An arginine on one of the target's helices is the most distinctive residue of this site, offering a long, positively charged side chain just along from a stretch of leucine and tyrosine surface. The target is a MarR family winged helix-turn-helix transcriptional regulator, and the binder is a helical miniprotein of 63 residues. Every structure here is a computed model, and every statement about binding comes from calculation rather than experiment.

Target sequence: MPSPQLNNDIGYQLQLATLTSNHEARQELVDLQLTPARVTALVHIREQPGCDQTELGQRLLVNRAAGMKIANALAEAGLIERSEGRDRRSRGLTLTPHGKQVLTDATHRLARASDRTCQGLTAEEREQLLHLLQKLNASRPSEMAQSPETEDVSTPLPSLP

Starting binder: MSETVREFEKKVDKILKSNLSDLEKFKRAFDAYQYFFRQNADTPDGDKLLEIALKVAKELQRR

Predicted structure:
Amino acid sequence: MPSPQLNNDIGYQLQLATLTSNHEARQELVDLQLTPARVTALVHIREQPGCDQTELGQRLLVNRAAGMKIANALAEAGLIERSEGRDRRSRGLTLTPHGKQVLTDATHRLARASDRTCQGLTAEEREQLLHLLQKLNASRPSEMAQSPETEDVSTPLPSLP
Amino acid sequence: MSETVREFEKKVDKILKSNLSDLEKFKRAFDAYQYFFRQNADTPDGDKLLEIALKVAKELQRR
């Protein structure tokens, strides 16, 4: 029998939903040889054409080496290109035509993943859930953004009583 | 199986066998998951870590 304390904890429910959503997204992206992180990188480059690799790493909240590996993987796959320049890290990043097409496909696949994550909800329930999450996040993301920039496992989050 | 996944599985096993409440067990398992996943999100280990975390959640829900 499930624990009422566990099942009634909003933090637990959010964490479980995060795991479920991440699983659905990763499953949809595997055939494109993408991860959610790589899709986020492509989205950022689309929104900020000419951004450099340092900006990309900061947006992804990863260290310099991980950001470089992601950018290299995207370039090797023909999804992005670097502008002319002396240092790979300082060269501006843009989507190739193939990268734009792959990102469009990834966006459609992620919509399917969202549909599966929410499959137990009616259309009205899904709309309400989205509204409530937006409201919750509007009051918290700026406060969390003012905390330490790196995720620290030892930093406590508010816990239930 | 990789060293990373094996290390995470060992931490999860210790947590599940502890005297902690189910809520505290999940919170600690999720924290461990995040630690390893952040380092491995762009690798096949990330998929395995996520699968293990989902199994923990399902196990604790059934109890």
């Amino acid at each position: 029998m499930p624990s009422p304390q566990l099942n009634n904890d909003i933090g637990y429910q959010l964490q479980l939903a995060t795991l479920t959503s991440n699983h659905e997204a990763r499953q949809e992206l595997v055939d494109l040889q993408l991860t959610p992180a790589r899709v986020t990188a492509l989205v950022h480059i689309r929104e900020q054409p000419g951004c450099d690799q340092t900006e990309l790493g900061q947006r992804l909240l990863v260290n310099r080496a991980a950001g470089m590996k992601i950018a290299n993987a995207l370039a090797e796959a023909g999804l992005i290109e670097r502008s002319e320049g002396r240092d790979r890290r300082s060269r501006g990043l843009t989507l190739t035509p193939h990268g734009k097409q792959v990102l469009t496909d990834a966006t459609h696949r992620l919509a399917r993943a969202s549909d599966r994550t929410c499959q137990g909800l009616t259309a009205e329930e899904r709309e309400q859930l989205l509204h409530l999450l937006q409201k919750l996040n509007a009051s918290r993301p700026s406060e969390m953004a003012q905390s330490p920039e790196t995720e620290d496992v030892s930093t406590p989050l508010p816990s239930l009583p | 199986m990789s060293e990373t996944v094996r290390e995470f599985e060992k931490k999860v096993d210790k947590i599940l066998k502890s005297n902690l409440s189910d809520l505290e067990k999940f919170k600690r398992a999720f924290d461990a998951y995040q630690y390893f996943f952040r380092q491995n999100a762009d690798t096949p280990d990330g998929d395995k870590l996520l699968e293990i975390a989902l199994k923990v959640a399902k196990e604790l829900q059934r109890r």

That arginine is the target's Arg26. At the start it forms a salt bridge with binder Asp47 and a hydrogen bond with the backbone of binder Ala41. The binder's second and third helices lie against the target's Tyr12, Gln15 and Leu19, while the loop between them reaches the target's Thr35 and Arg38. All substitutions are in the binder, and each trial is compared with the parent sequence, the best design up to that point.

## Trial 1: Asp42

Asp42→Asn is predicted to bind more weakly, so it is dropped. In the binder's loop, aspartate hydrogen-bonds to target Thr35, forms a salt bridge with target Arg38, and rests against that arginine and target Ile70. Asparagine keeps the packing and hydrogen-bonds to the arginine, but loses the salt bridge and the threonine bond. The side chains are nearly the same size, which suggests that the charge matters.

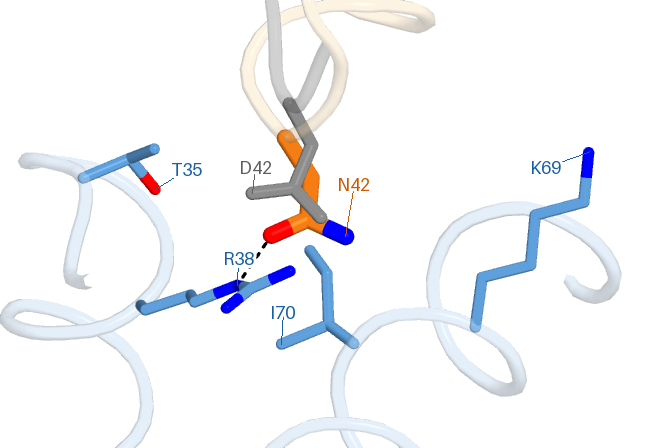
Asp42→Asn beside target Thr35, Arg38 and Ile70, with the old side chain gray, the new one orange and the target's residues blue. In every panel, a dashed line is a polar contact in that particular model; the text goes by what most predictions agree on, which may be fewer bonds.

## Trial 2: Asp22

Asp22→His leaves predicted binding about the same, and the parent sequence stays. Aspartate, in the second helix, lies against target Ser3, whereas histidine only grazes the target's Pro2, Ser3 and Leu6. This edge of the interface seems to depend little on the negative charge.

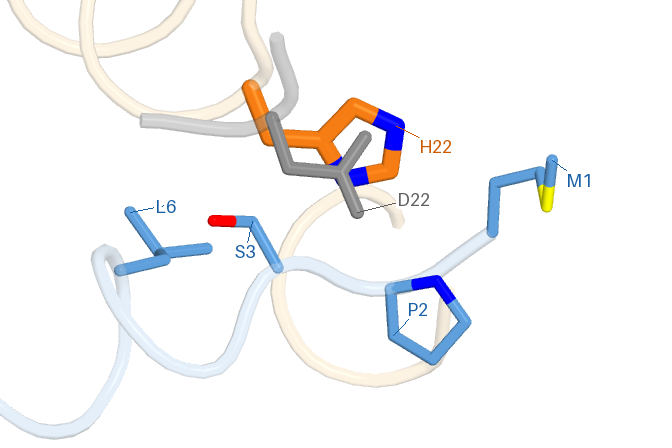
Asp22→His near target Pro2, Ser3 and Leu6.

## Trial 3: Asp31 and Gly46

With Asp31→Ala and Gly46→Arg, the binder is predicted to bind far more weakly, and both are discarded. Position 31 has no stable target contact in either form. In the third helix, glycine just brushes target Arg26; its replacement leans on target Thr35, and the backbone bond from binder Ala41 to target Arg26 disappears. A bulky positive side chain may crowd or repel the target's arginine, though the two substitutions cannot be judged separately.

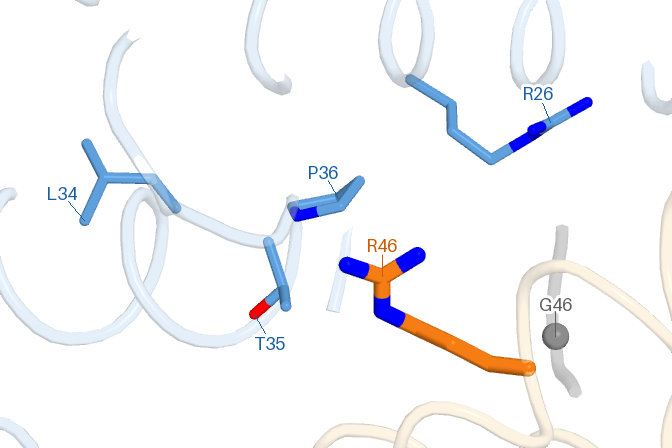
Gly46→Arg with target Arg26, Leu34, Thr35 and Pro36.

## Trial 4: Tyr33 and Tyr35

Tyr33→Lys and Tyr35→His together give a design predicted to bind much more weakly, and neither is kept. In the parent sequence these second-helix tyrosines cover the target's Leu19 and Val153, respectively. The variant cannot be placed reliably on the target, so there are no new contacts to read. Replacing an aromatic ring with a charged lysine beside a leucine is one plausible cost.

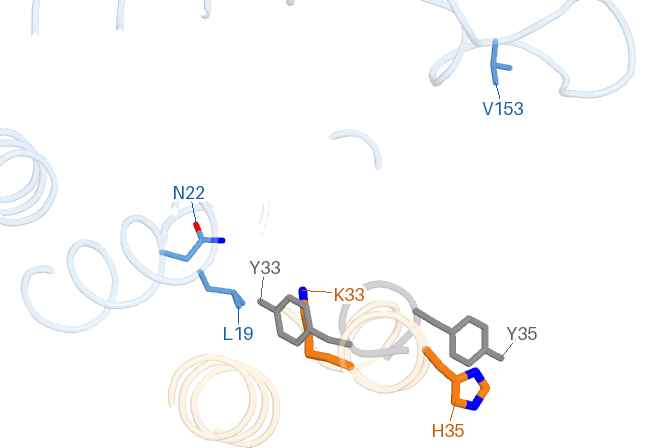
Tyr33→Lys and Tyr35→His with target Leu19, Asn22 and Val153.

## Trial 5: Phe30

Phe30→Tyr is predicted to bind more tightly and becomes the parent sequence. Both rings sit in the second helix against the target's Gln15 and Leu19. Tyrosine preserves the flat aromatic face and adds a hydroxyl, which could suit a partly polar surface. No new hydrogen bond appears, however, so the contacts do not explain the gain.

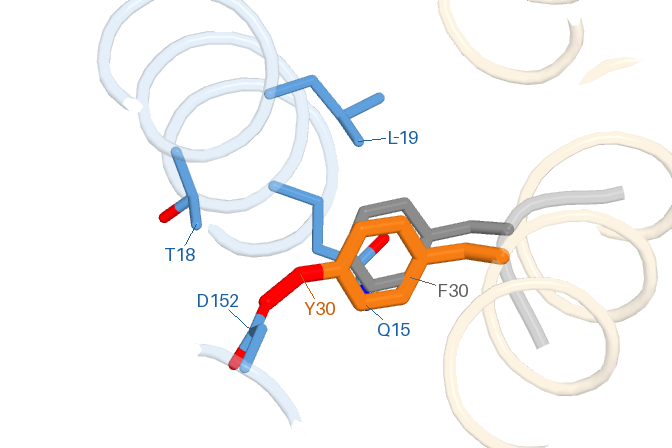
Phe30→Tyr beside target Gln15, Thr18 and Leu19.

## Trial 6: Tyr35

Tyr35→Leu makes little difference to predicted binding and is not adopted. The tyrosine, now modelled against target Leu160 near the end of the chain, gives way to a leucine with no consistent partner. Meanwhile binder Gln39 gains contact with target Val62 and a hydrogen bond to the backbone of target Asn63. The ring seems dispensable, which points suspicion in trial 4 toward position 33 without settling the matter.

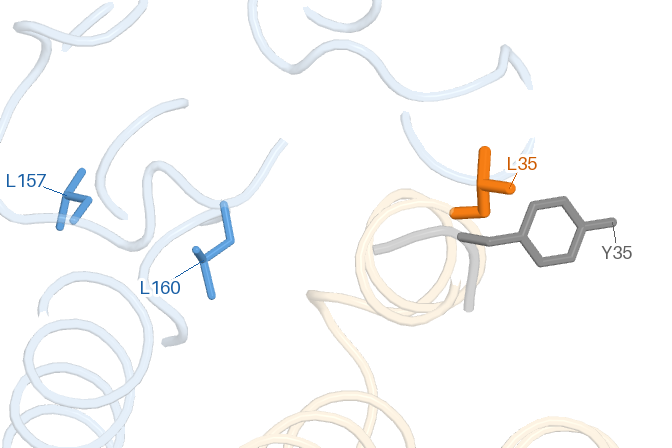
Tyr35→Leu with target Leu157 and Leu160.

## Trial 7: Leu23

After Leu23→Ser, the binder is predicted to bind far more weakly, so leucine stays. From the second helix it nestles against the target's Gln5, Leu6 and Asp9, while serine makes only glancing contact with the first two. A small polar side chain probably leaves uncovered the nonpolar surface that leucine buries.

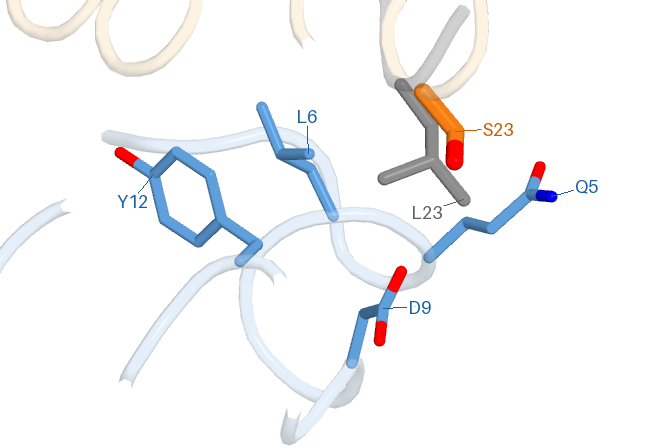
Leu23→Ser among target Gln5, Leu6, Asp9 and Tyr12.

## Trial 8: Ala53

Ala53→Leu is predicted to bind more weakly and is set aside. Either side chain, projecting from the third helix, touches target Leu19, so the extra bulk finds no new partner. Elsewhere, binder Arg38 loses a hydrogen bond to the backbone of target Leu61. Several binder residues already surround target Leu19, and a larger one may nudge the helices out of place.

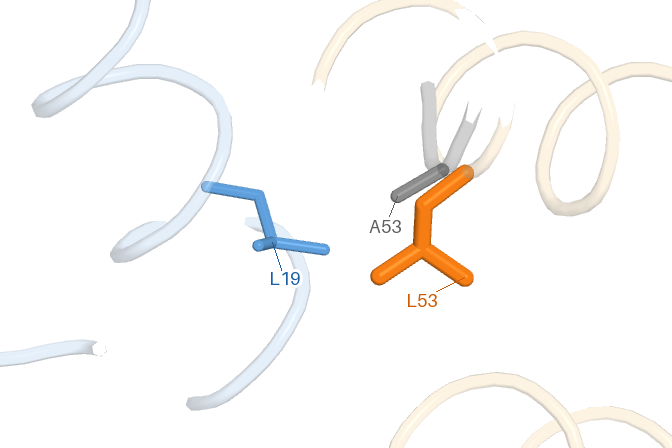
Ala53→Leu next to target Leu19.

## Trial 9: Asp42 and Asp47

The combination of Asp42→Pro and Asp47→Glu is predicted to bind much more weakly, and the parent sequence is unchanged. The aspartates normally form salt bridges with the target's Arg38 and Arg26, respectively, but the variant yields no trustworthy arrangement of the complex. Proline removes a charge and constrains the loop, while glutamate keeps its charge on a longer arm. Trial 1 makes proline the likelier cause, although glutamate is not tested alone.

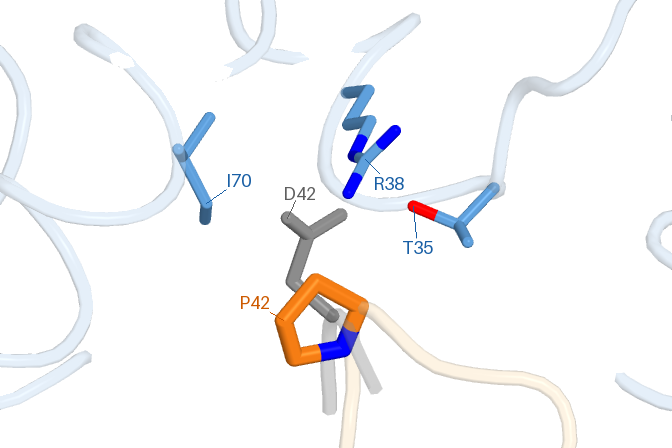
Asp42→Pro with target Thr35, Arg38 and Ile70.

## Trial 10: Phe26

Phe26→Leu is predicted to bind far more weakly and is not retained. The phenylalanine, in the second helix, spans the target's Tyr12, Gln15 and Leu19. With leucine, the model no longer settles on a dependable binding position. Since both residues are hydrophobic, the ring's breadth and flat shape are probably what this spot needs.

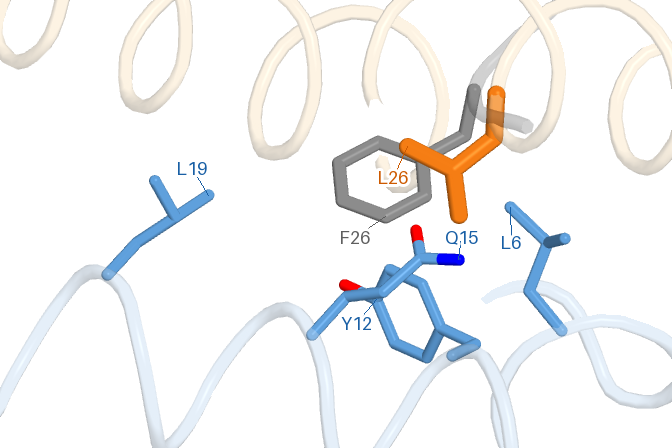
Phe26→Leu with target Leu6, Tyr12, Gln15 and Leu19.

## Trial 11: Asp42 and Leu60

Pairing Asp42→Asn with Leu60→Ile gives a binder predicted to bind far more weakly, so both are dropped. This time asparagine keeps the hydrogen bond to target Thr35 but loses contact with the target's Arg38 and Ile70. Position 60, in the third helix, skims target Leu6 in either form and loses a faint contact with target Pro2. Binder Arg38 also loses its bond to the backbone of target Leu61. The drop exceeds that of trial 1, hinting that isoleucine adds a cost, perhaps because its branched shape suits a helix less well.

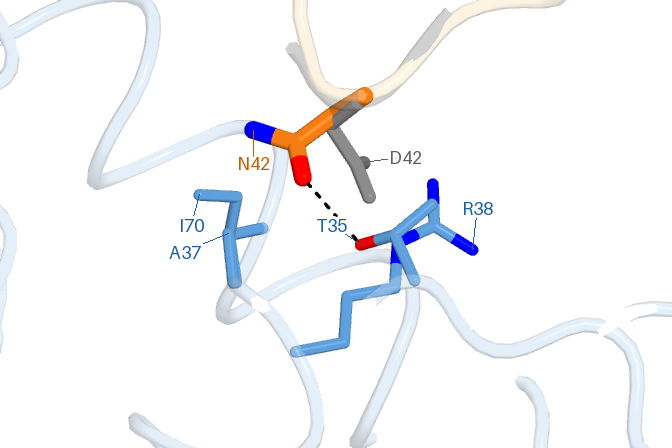
Asp42→Asn with target Thr35, Ala37, Arg38 and Ile70.

## Trial 12: Phe37 and Leu50

With Phe37→Tyr and Leu50→Ile, the design is predicted to bind more tightly, and both enter the parent sequence. In the second helix, phenylalanine simply rests against target Arg26, whereas tyrosine hydrogen-bonds to it. In the third, isoleucine keeps leucine's contacts with the target's Leu19, Asn22 and His23.

Target Arg26 also gains a backbone hydrogen bond from binder Thr43 and packing from binder Asp47, and binder Ala57 meets target Tyr12. A closer fit around the arginine may explain the gain, but neither substitution can take sole credit. Binder Arg38 again loses its bond to target Leu61, so that loss alone is unlikely to explain trials 8 and 11.

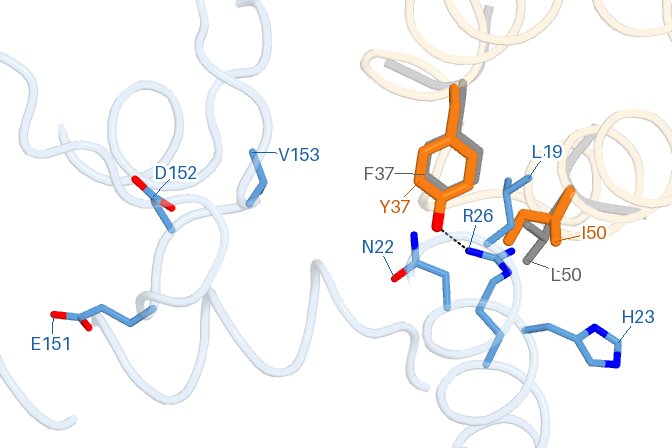
Leu50→Ile and Phe37→Tyr with target Leu19, Asn22, His23 and Arg26.

## Trial 13: Gln61

Predicted binding holds roughly level with Gln61→Glu, and glutamine stays. From the end of the third helix, both side chains hydrogen-bond to target Tyr12, and glutamate also touches target Pro2. An amide and a carboxylate can each accept a bond from a tyrosine hydroxyl, which may be why they are interchangeable here.

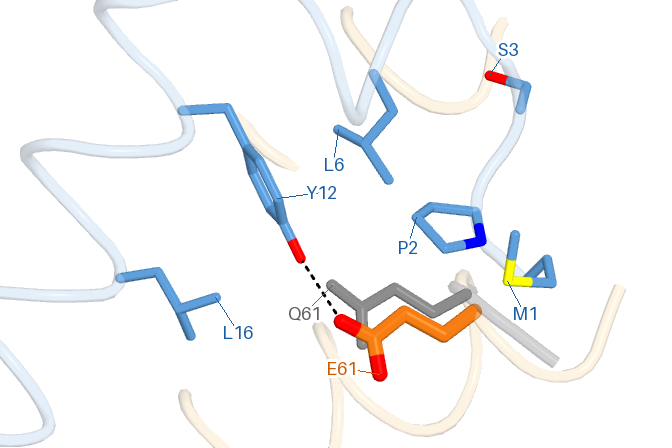
Gln61→Glu near target Pro2 and Tyr12.

## Trial 14: Tyr30

Tyr30→Val is predicted to bind much more weakly, so tyrosine remains. Valine still touches target Gln15 but no longer reaches target Leu19. Although binder Phe26 picks up target Leu6, binder Gln39 and Gln61 lose hydrogen bonds to the target's Asn63 and Tyr12, and binder Asp42 parts from target Ile70. Such scattered losses suggest that an aromatic ring here helps seat the whole binder.

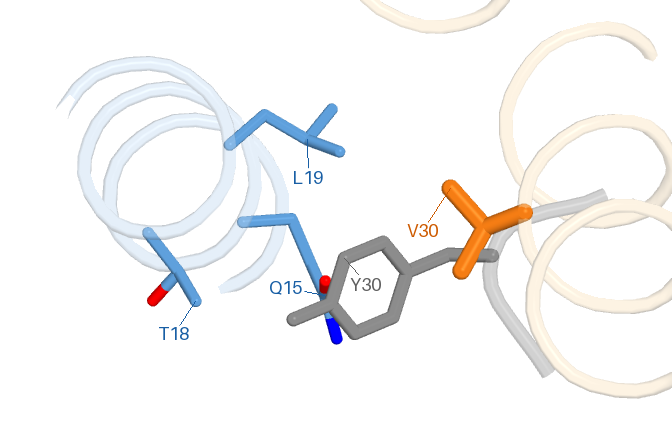
Tyr30→Val beside target Gln15, Thr18 and Leu19.

## Trial 15: Leu23 and Tyr37

Leu23→Val with Tyr37→Phe is predicted to bind about as well as the parent sequence, which is kept. Valine loses target Gln5 but holds the target's Leu6 and Asp9, suggesting that a smaller nonpolar residue can serve where serine cannot. Phenylalanine gives up the hydrogen bond to target Arg26 and is left only lightly touching it. Unless the two substitutions offset each other, that bond is not essential, which cautions against crediting tyrosine for trial 12.

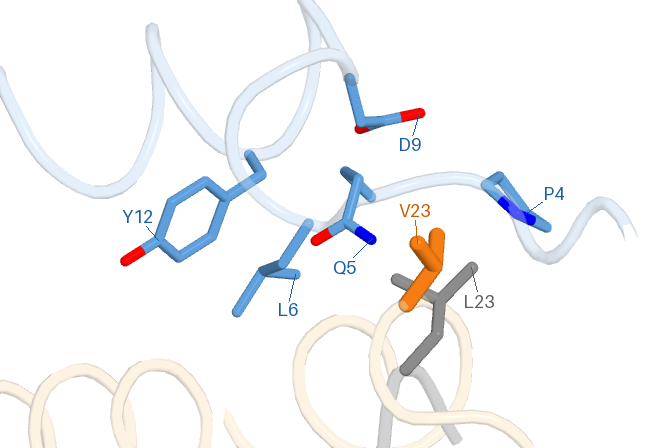
Leu23→Val with target Gln5, Leu6, Asp9 and Tyr12.

## Trial 16: Arg38

Arg38→Lys brings no clear change in predicted binding and is not carried forward. Both positive side chains, late in the binder's second helix, make only slight contact with the target's Leu61 and Val62. Binder Arg63 gains a backbone hydrogen bond with target Met1, while binder Leu23 loses contact with target Leu6. A conservative swap at so loose a contact probably has little to disturb.

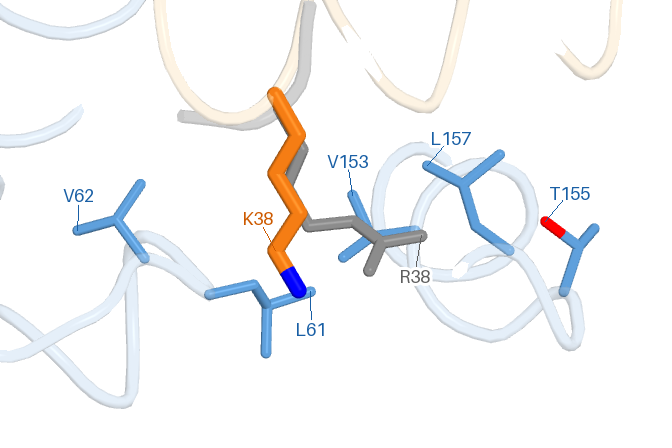
Arg38→Lys near target Leu61 and Val62.

## Trial 17: Ala41

Ala41→Gln is predicted to bind more tightly and becomes the parent sequence. This loop residue keeps its hydrogen bond to target Arg26, which uses the binder's backbone and so can survive a change of side chain. The longer glutamine also reaches target Ala37. That added packing is the likely source of the gain.

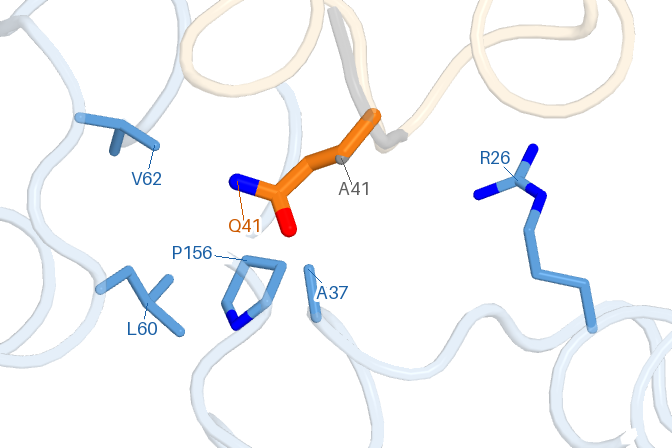
Ala41→Gln with target Arg26 and Ala37.

## What this target wants

The best design carries Phe30→Tyr, Phe37→Tyr, Ala41→Gln and Leu50→Ile. It is predicted to bind far more tightly than the starting binder, and its interface is modelled with confidence.

Final binder: MSETVREFEKKVDKILKSNLSDLEKFKRAYDAYQYFYRQNQDTPDGDKLIEIALKVAKELQRR

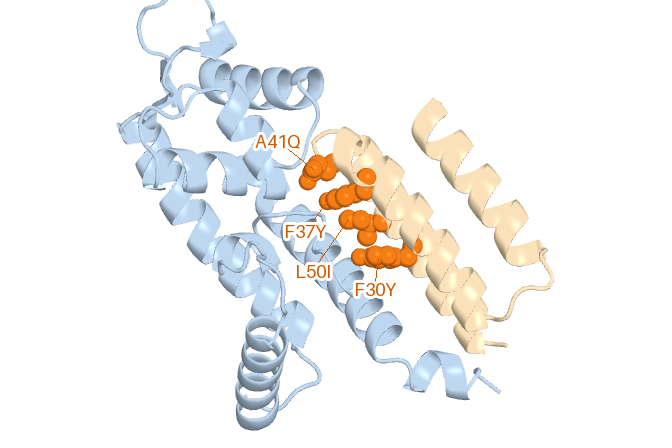
The whole final complex, with the target pale blue, the binder pale orange and the side chains that differ from the start as orange spheres.

The predictions favor aromatic rings over the target's Tyr12, Gln15 and Leu19: phenylalanine at binder position 26, tyrosine at 30 and, less certainly, tyrosine at 33. Around them, they favor a nonpolar residue at 23 against target Leu6, a small alanine at 53, and a hydrogen-bond acceptor at 61 for target Tyr12. Isoleucine at 50 fits against the target's Asn22 and His23, though its own contribution is not isolated.

At the polar end, the predictions favor aspartate at binder position 42, facing the target's Arg38 and Thr35, and glutamine at 41, reaching target Ala37. Target Arg26 is held by binder Asp47, the loop backbone at 41 and 43, and Tyr37, where phenylalanine may also serve. Binder positions 22, 35 and 38 tolerate the substitutions tried.

The models argue against trading the rings at 26 and 30 for smaller aliphatic side chains, placing serine at 23, enlarging 53 or removing the charge at 42. Lysine at 33, proline at 42 and arginine at 46 also look best avoided, though each is seen only alongside another substitution.